# A helical minibinder against a cation-binding protein

A glycine sits in a helix at this binding site, and its lack of a side chain leaves an opening among mostly charged and polar neighbours. The target is a cation-binding protein from Lachnospiraceae, possibly just one domain of it, and the binder has 75 residues.

Target sequence: MINLENMNRQHNTIREEINFILKEAEKGANMDIQEIALHINKLAGQLKIHLLEEDRFLYPALFNGTDDEIKKISHLYMQEMGSIDEDYKAFKIKYNIGSKISKDISTFLQEAKEMMKTLTARMDKEDRELYRLIQERKL

Starting binder: MEELREIEKELDETIDELLLVIFMLEDILEDAPEEDREEIRRLIAKLAIMEKRVRAYRDIVRREREREEERERRQ

The predicted pose of the binder on its target:
Amino acid sequence: MINLENMNRQHNTIREEINFILKEAEKGANMDIQEIALHINKLAGQLKIHLLEEDRFLYPALFNGTDDEIKKISHLYMQEMGSIDEDYKAFKIKYNIGSKISKDISTFLQEAKEMMKTLTARMDKEDRELYRLIQERKL
Amino acid sequence: MEELREIEKELDETIDELLLVIFMLEDILEDAPEEDREEIRRLIAKLAIMEKRVRAYRDIVRREREREEERERRQ
């Protein structure tokens, strides 16, 4: 039976980083740009850790099983996360240093909100659909 | 059983902390002066060995927890 406790912990860690970045960005002129840049880099590491856990343990366990429906869903989730990972890497490169953020704070705020919304929606979808099916089907 | 789950959790958290430091050192390496790169690579290699060791212990604890859960299901 697949144990999702570690993946749930990693999702919570990622949500905490997202919430920090968004809450700091809401301060407007009072935002700590250096802290935002630091946490953008930390979030990149946390996403990489989570993707490694899924790639090393979750998806191999699902593909070695006998549930064809969950295998199809898993392939779709892997493709979607690959695209999101590429998008976050581009976002990180653009804003990983405070001076890059300071160049155009208005654009940074818009892009950060959209990127964090995408990450949150993807984790929520994973929790609601894939992880729920794994638990319901006792995989 | 509760103890094994807590130990497994702590080992998983330690693995994640080691990986985070490794990934941040890799970012530092990309911008590091050439004369510092070999030392940074050696630090990354040491941390990678530590992560493998902790992961090996985590795998042992996970197997023991799974054996205990299997034993309880049969009862």

All structures and outcomes here come from a predictive model, so real binding may differ.

The glycine is the target's G45, with I49 and L52 further along its helix. Binder helix 1 lays L19, L20, F23 and M24 against the stretch from K42 to L52, while binder D16 reaches the target's R9, Q10 and I49. On helix 2, binder R55 lies near the target's R56.

Every mutation is in the binder. Each mutant is made from the incumbent, the best design so far, and its mutations are kept only if it is superior.

## K9→R + I60→R

K9→R + I60→R is superior to the starting design by the score and becomes the incumbent. Neither position 9 on helix 1 nor position 60 on helix 2 touches the target consistently, before or after. Arginine suits exposed helical positions, but the contacts do not explain the gain.

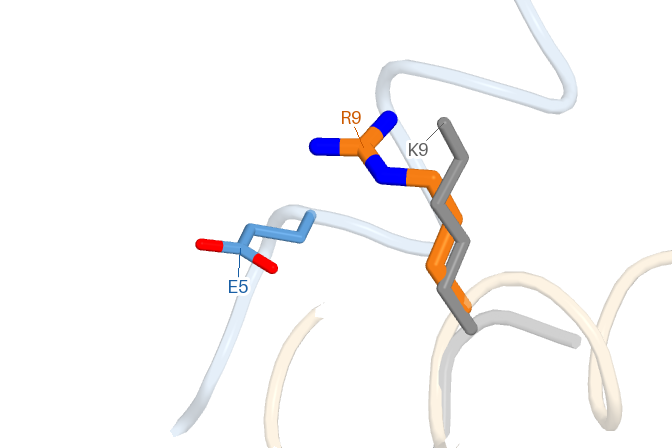
K9→R near the target's E5, with the old side chain gray, the new one orange and target residues blue. These views use one predicted model apiece and draw its polar contacts as dashes; the text goes by what most predictions agree on, which may be fewer bonds.

## E13→D + L20→M

By the score, E13→D + L20→M is inferior. The shorter aspartate loses E13's contact with target R9, while methionine keeps L20's packing on target K42 and G45 and adds I49. Binder D12 shifts from target N6 to R9, D16 loses its hydrogen bond to Q10, and F23 leaves L52. Either mutation could be unsettling the helix's fit.

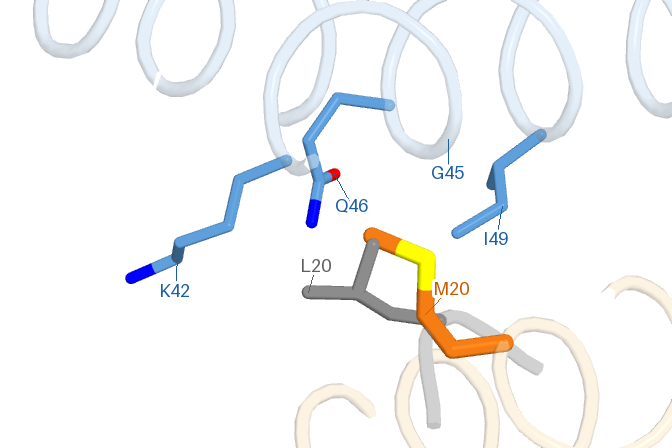
L20→M beside target K42, G45, Q46 and I49.

## E13→R

E13→R leaves the score essentially unchanged. Arginine rests against target R9 as glutamate did, now with like charges close together, and binder R9 gains a salt bridge to target E5. Either the effects cancel or charge matters little at position 13.

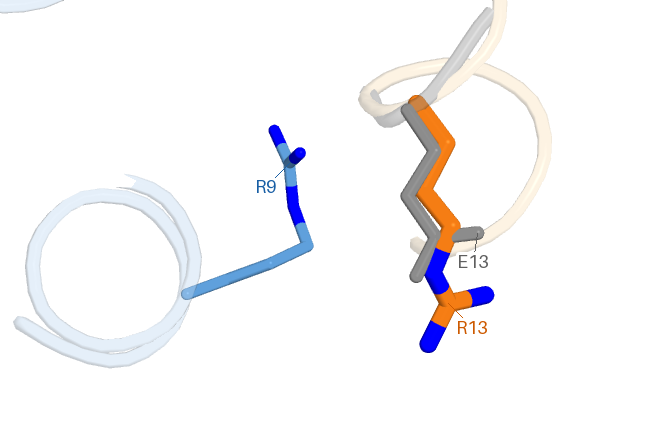
E13→R next to target R9.

## E13→N + D16→E

The mutant E13→N + D16→E is inferior by the score. N13 hydrogen-bonds to target R9, and E16 retains aspartate's salt bridge to R9, hydrogen bond to Q10 and packing on I49. Binder D12, however, comes away from target N6. The longer acid may nudge the helix, though asparagine, a poor helix former, could also be responsible.

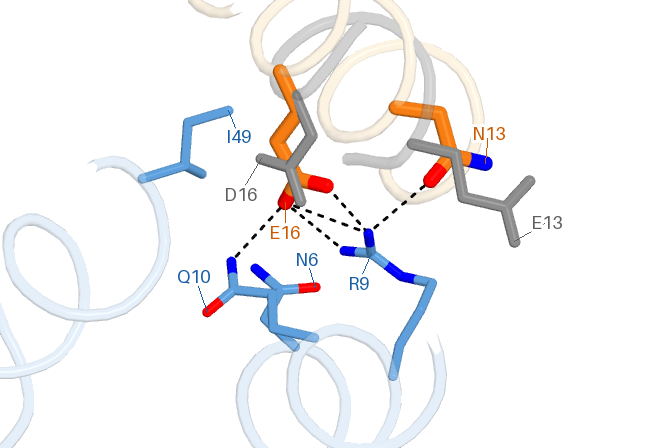
E13→N + D16→E with target N6, R9, Q10 and I49.

## E13→V + E51→L

With E13→V + E51→L, the score stays about level. Valine takes over the contact with target R9, and position 51 on helix 2 has no lasting contact either way. Position 13 apparently can do without an acid.

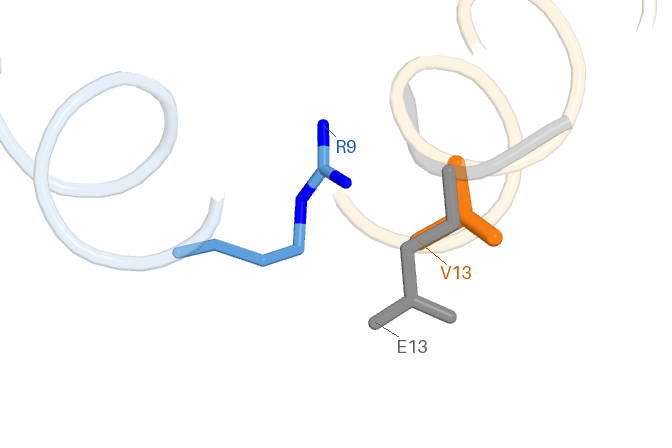
E13→V against target R9.

## V21→G

V21→G proves superior by the score and is carried forward. Neither residue at this helix 1 position makes a stable target contact. Glycine usually destabilizes helices, so the gain is surprising. Removing valine might let the binder's helices settle differently, but the contacts offer no explanation.

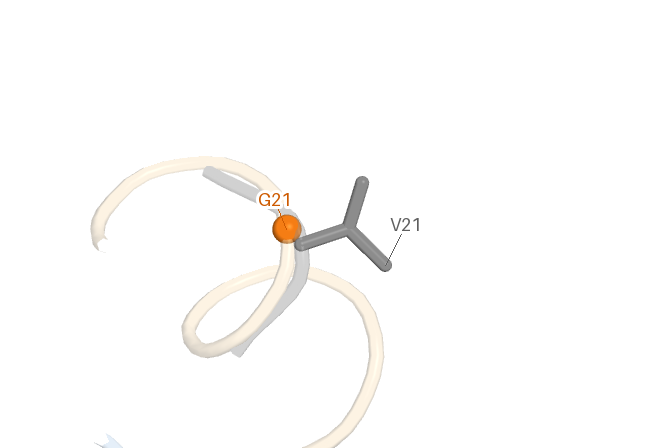
V21→G, with no target residue close enough to draw.

## D36→E + R55→E

The score rates D36→E + R55→E superior, making it the incumbent. Position 36 stays clear of the target. At position 55, an arginine facing the target's equally positive R56 becomes a glutamate that forms a salt bridge with it, although binder R58 now lies near R56 too. Turning repulsion into attraction is the likeliest cause, but the two mutations are not tested apart.

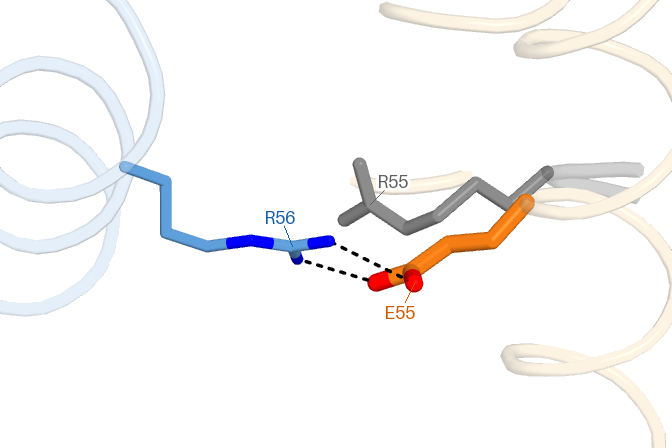
R55→E facing target R56.

## D12→G

D12→G roughly ties the incumbent by the score. Aspartate lay against target N6, whereas glycine only grazes N6 and R9. Binder E8 gains a hydrogen bond to target N3, and binder R58 leaves R56 to pair with E53. The D12 side chain seems dispensable, though these new contacts may offset its loss.

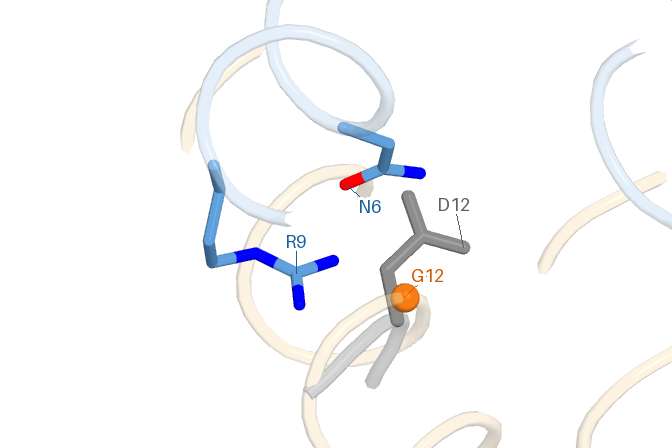
D12→G near target N6 and R9.

## I7→L + E39→K

The score hardly responds to I7→L + E39→K. One mutation exchanges similar hydrophobic residues on helix 1, and the other reverses a charge on helix 2. Neither position engages the target before or after, which fits the result.

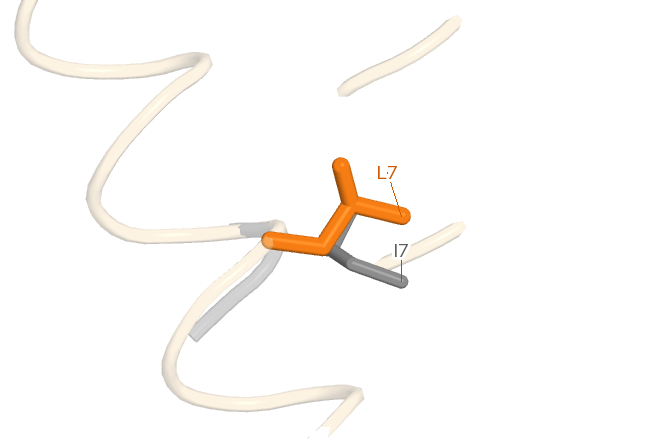
I7→L, with no target residue within drawing range.

## L20→Q + R62→M

L20→Q + R62→M comes out inferior by the score. Glutamine still covers target K42 and G45 and adds a hydrogen bond to the K42 backbone, but binder M24 loses hold of K42. On helix 2, M62 packs against target F57, where arginine only brushed E53 and F57. The new contacts may not repay putting a polar amide in leucine's place.

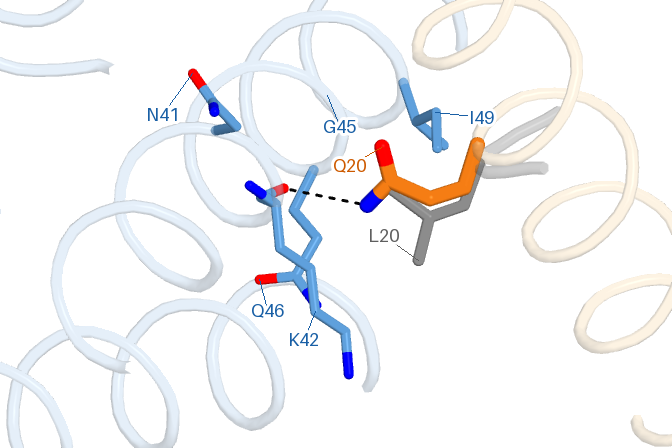
L20→Q among target N41, K42, G45, Q46 and I49.

## D12→N

For D12→N, the score is much the same. Asparagine sits against target N6 just as aspartate does, suggesting that this contact needs no negative charge.

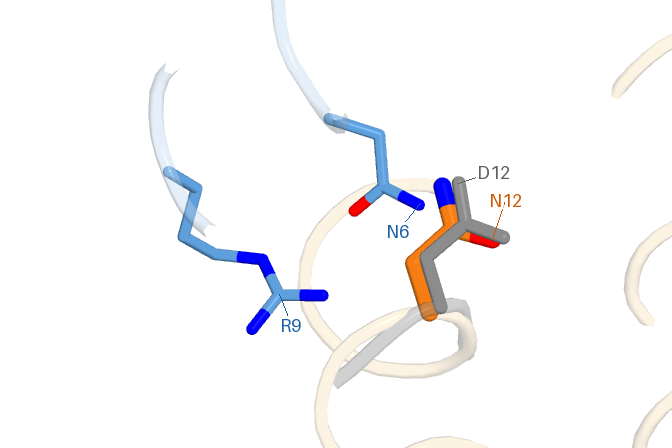
D12→N beside target N6 and R9.

## D12→T + E13→Y

D12→T + E13→Y is far inferior by the score. T12 still meets target N6, and Y13 still meets target R9. Binder L20 adds a contact with I49, E26 pairs with target K48, and R58 moves away from R56. These changes do not account for so large a drop. A beta-branched residue beside a bulky ring may fit this stretch of helix poorly.

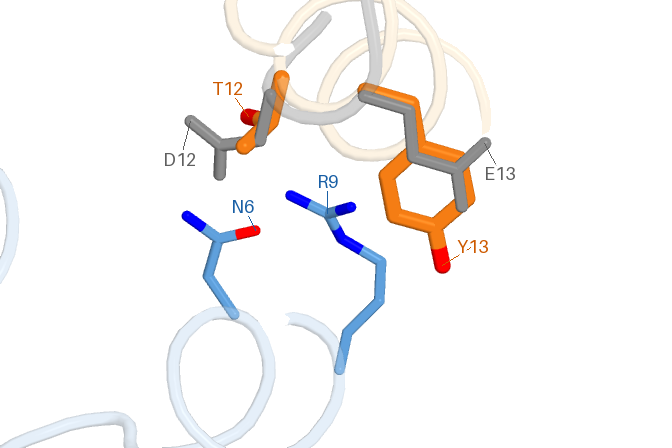
D12→T + E13→Y opposite target N6 and R9.

## L20→E + E55→K

By the score, L20→E + E55→K is far inferior. The model cannot place the binder with confidence, so any new contacts are unknown. Glutamate puts a charge where leucine covered target K42 and G45, and lysine replaces the salt-bridge partner of target R56 with a like charge. Both are plausible causes.

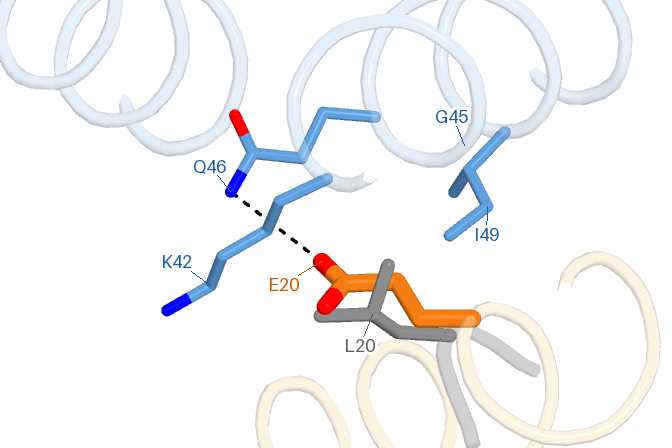
L20→E with target K42, G45, Q46 and I49.

## D16→N

The single mutation D16→N is inferior by the score. Asparagine stays on target I49 but gives up the salt bridge to R9 and the hydrogen bond to Q10, bonding to Q46 instead. Binder D12 picks up a salt bridge to target R9, and binder R9 also contacts it, without making up the loss. Because the two side chains are nearly the same size, aspartate's charge probably matters here.

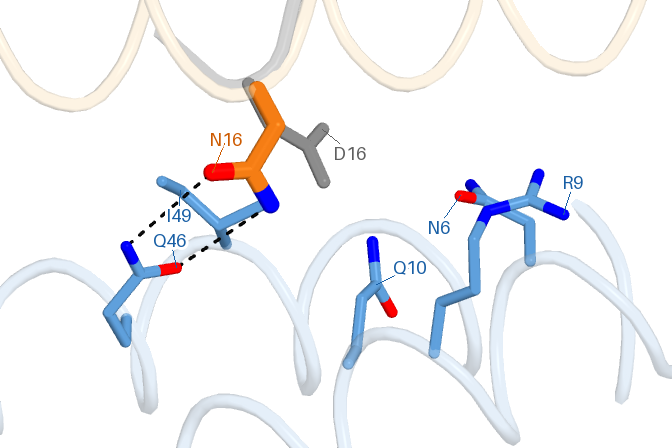
D16→N among target N6, R9, Q10, Q46 and I49.

## E13→Y + R58→Q

The score finds E13→Y + R58→Q inferior. Tyrosine keeps the contact with target R9, and binder R9 settles against target E5. Q58 no longer approaches target R56, but binder K52 does, so a like-charge pair persists. Both mutants carrying Y13 lose ground, which casts suspicion on it without isolating it.

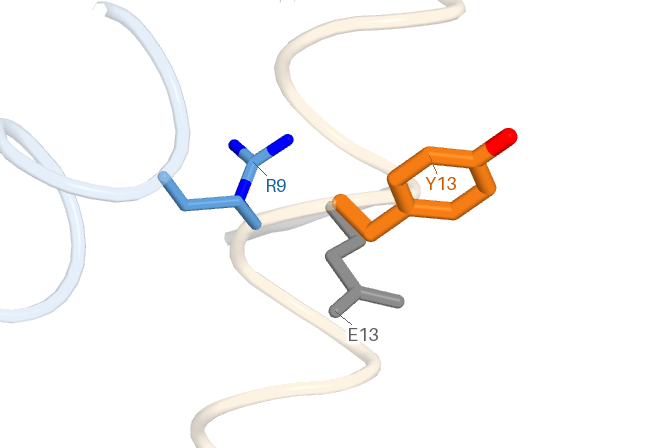
E13→Y against target R9.

## L20→Y + R58→Q

L20→Y + R58→Q is far inferior by the score. Tyrosine occupies leucine's place on target K42 and G45, while binder M24 loses K42. As in the previous mutant, Q58 makes no steady contact, binder K52 nears target R56 and binder R9 touches E5. With R58→Q common to both, the steeper drop points to Y20, perhaps too bulky for the space over G45.

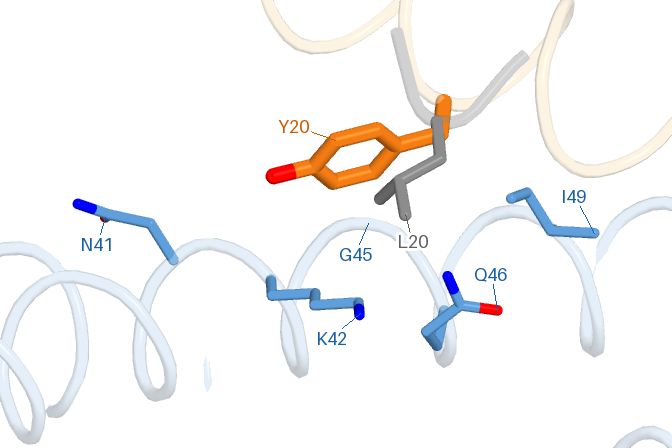
L20→Y beside target N41, K42, G45, Q46 and I49.

## D12→S + F23→S

With D12→S + F23→S, the design is far inferior by the score, and no reliable binding arrangement emerges. D12 touched only target N6, whereas F23 spanned K48, I49 and L52. Since position 12 tolerates glycine and asparagine, the likelier cause is losing the phenyl ring, whose nonpolar surface serine cannot replace.

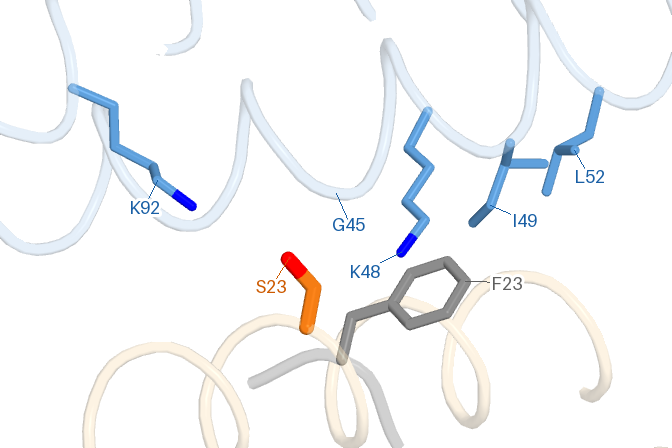
F23→S with target G45, K48, I49, L52 and K92.

## E13→N + E55→I

E13→N + E55→I ranks as inferior by the score. N13 again hydrogen-bonds to target R9. Isoleucine abandons the salt bridge to target R56, and binder R58 also withdraws from R56. Losing that bridge is a reasonable explanation, although N13 appears in an earlier inferior mutant too.

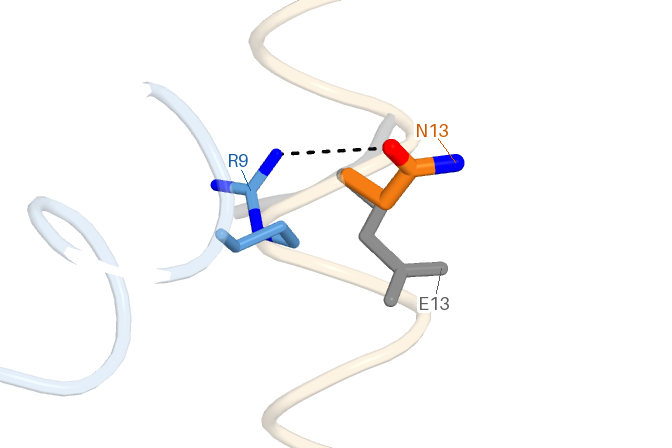
E13→N next to target R9.

## E8→L + D12→Q

By the score, E8→L + D12→Q is inferior. Position 8 on helix 1 has no regular target contact with either residue, and glutamine preserves the packing on target N6. The contacts leave this loss unexplained.

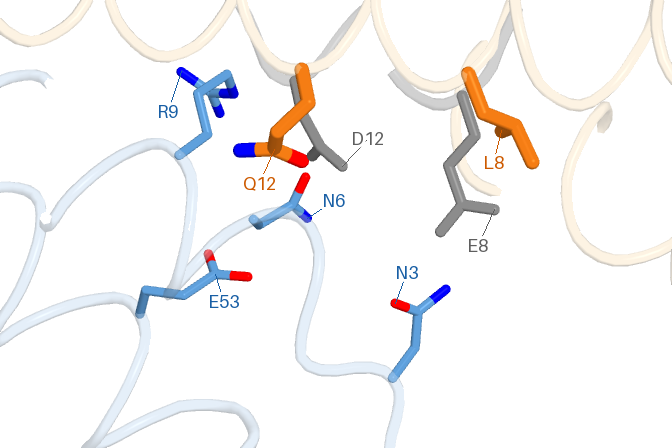
E8→L + D12→Q with target N3, N6, R9 and E53.

## The resulting design

The best design carries K9→R + V21→G + D36→E + R55→E + I60→R. It is far superior to the start by the score, and its interface is predicted with confidence. Of the five mutated positions, only 55 steadily contacts the target.

Final binder: MEELREIERELDETIDELLLGIFMLEDILEDAPEEEREEIRRLIAKLAIMEKRVEAYRDRVRREREREEERERRQ

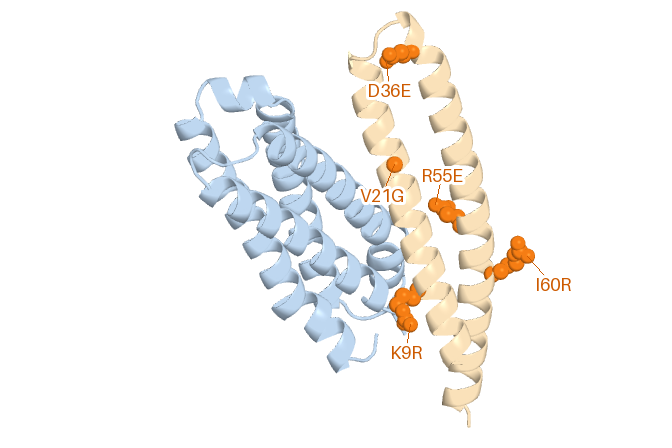
The final complex, with the target pale blue, the binder pale orange and side chains that differ from the start as orange spheres.

## What this target wants from a binder

The predictions favor a nonpolar centre on helix 1: L19 on target I49, L20 over K42 and G45, F23 across K48, I49 and L52, and M24 on K42. Leucine looks best at position 20, where mutants with methionine, glutamine, glutamate or tyrosine all lose ground, and position 23 appears to need a large hydrophobic side chain. These inferences come from double mutants, and positions 19 and 24 are untested.

Around that centre, the predictions favor acids facing the target's positive residues: aspartate at 16 for target R9 and Q10, and glutamate at 55 for R56. Binder D27 with target K92 and binder R5 with target E5 form further, untested salt bridges.

Positions 12 and 13 accept some variety, though the predictions give reason for caution with tyrosine or asparagine at 13. They argue chiefly against neutralizing D16, putting a positive charge at 55, placing a charge or a large ring at 20, and shrinking F23.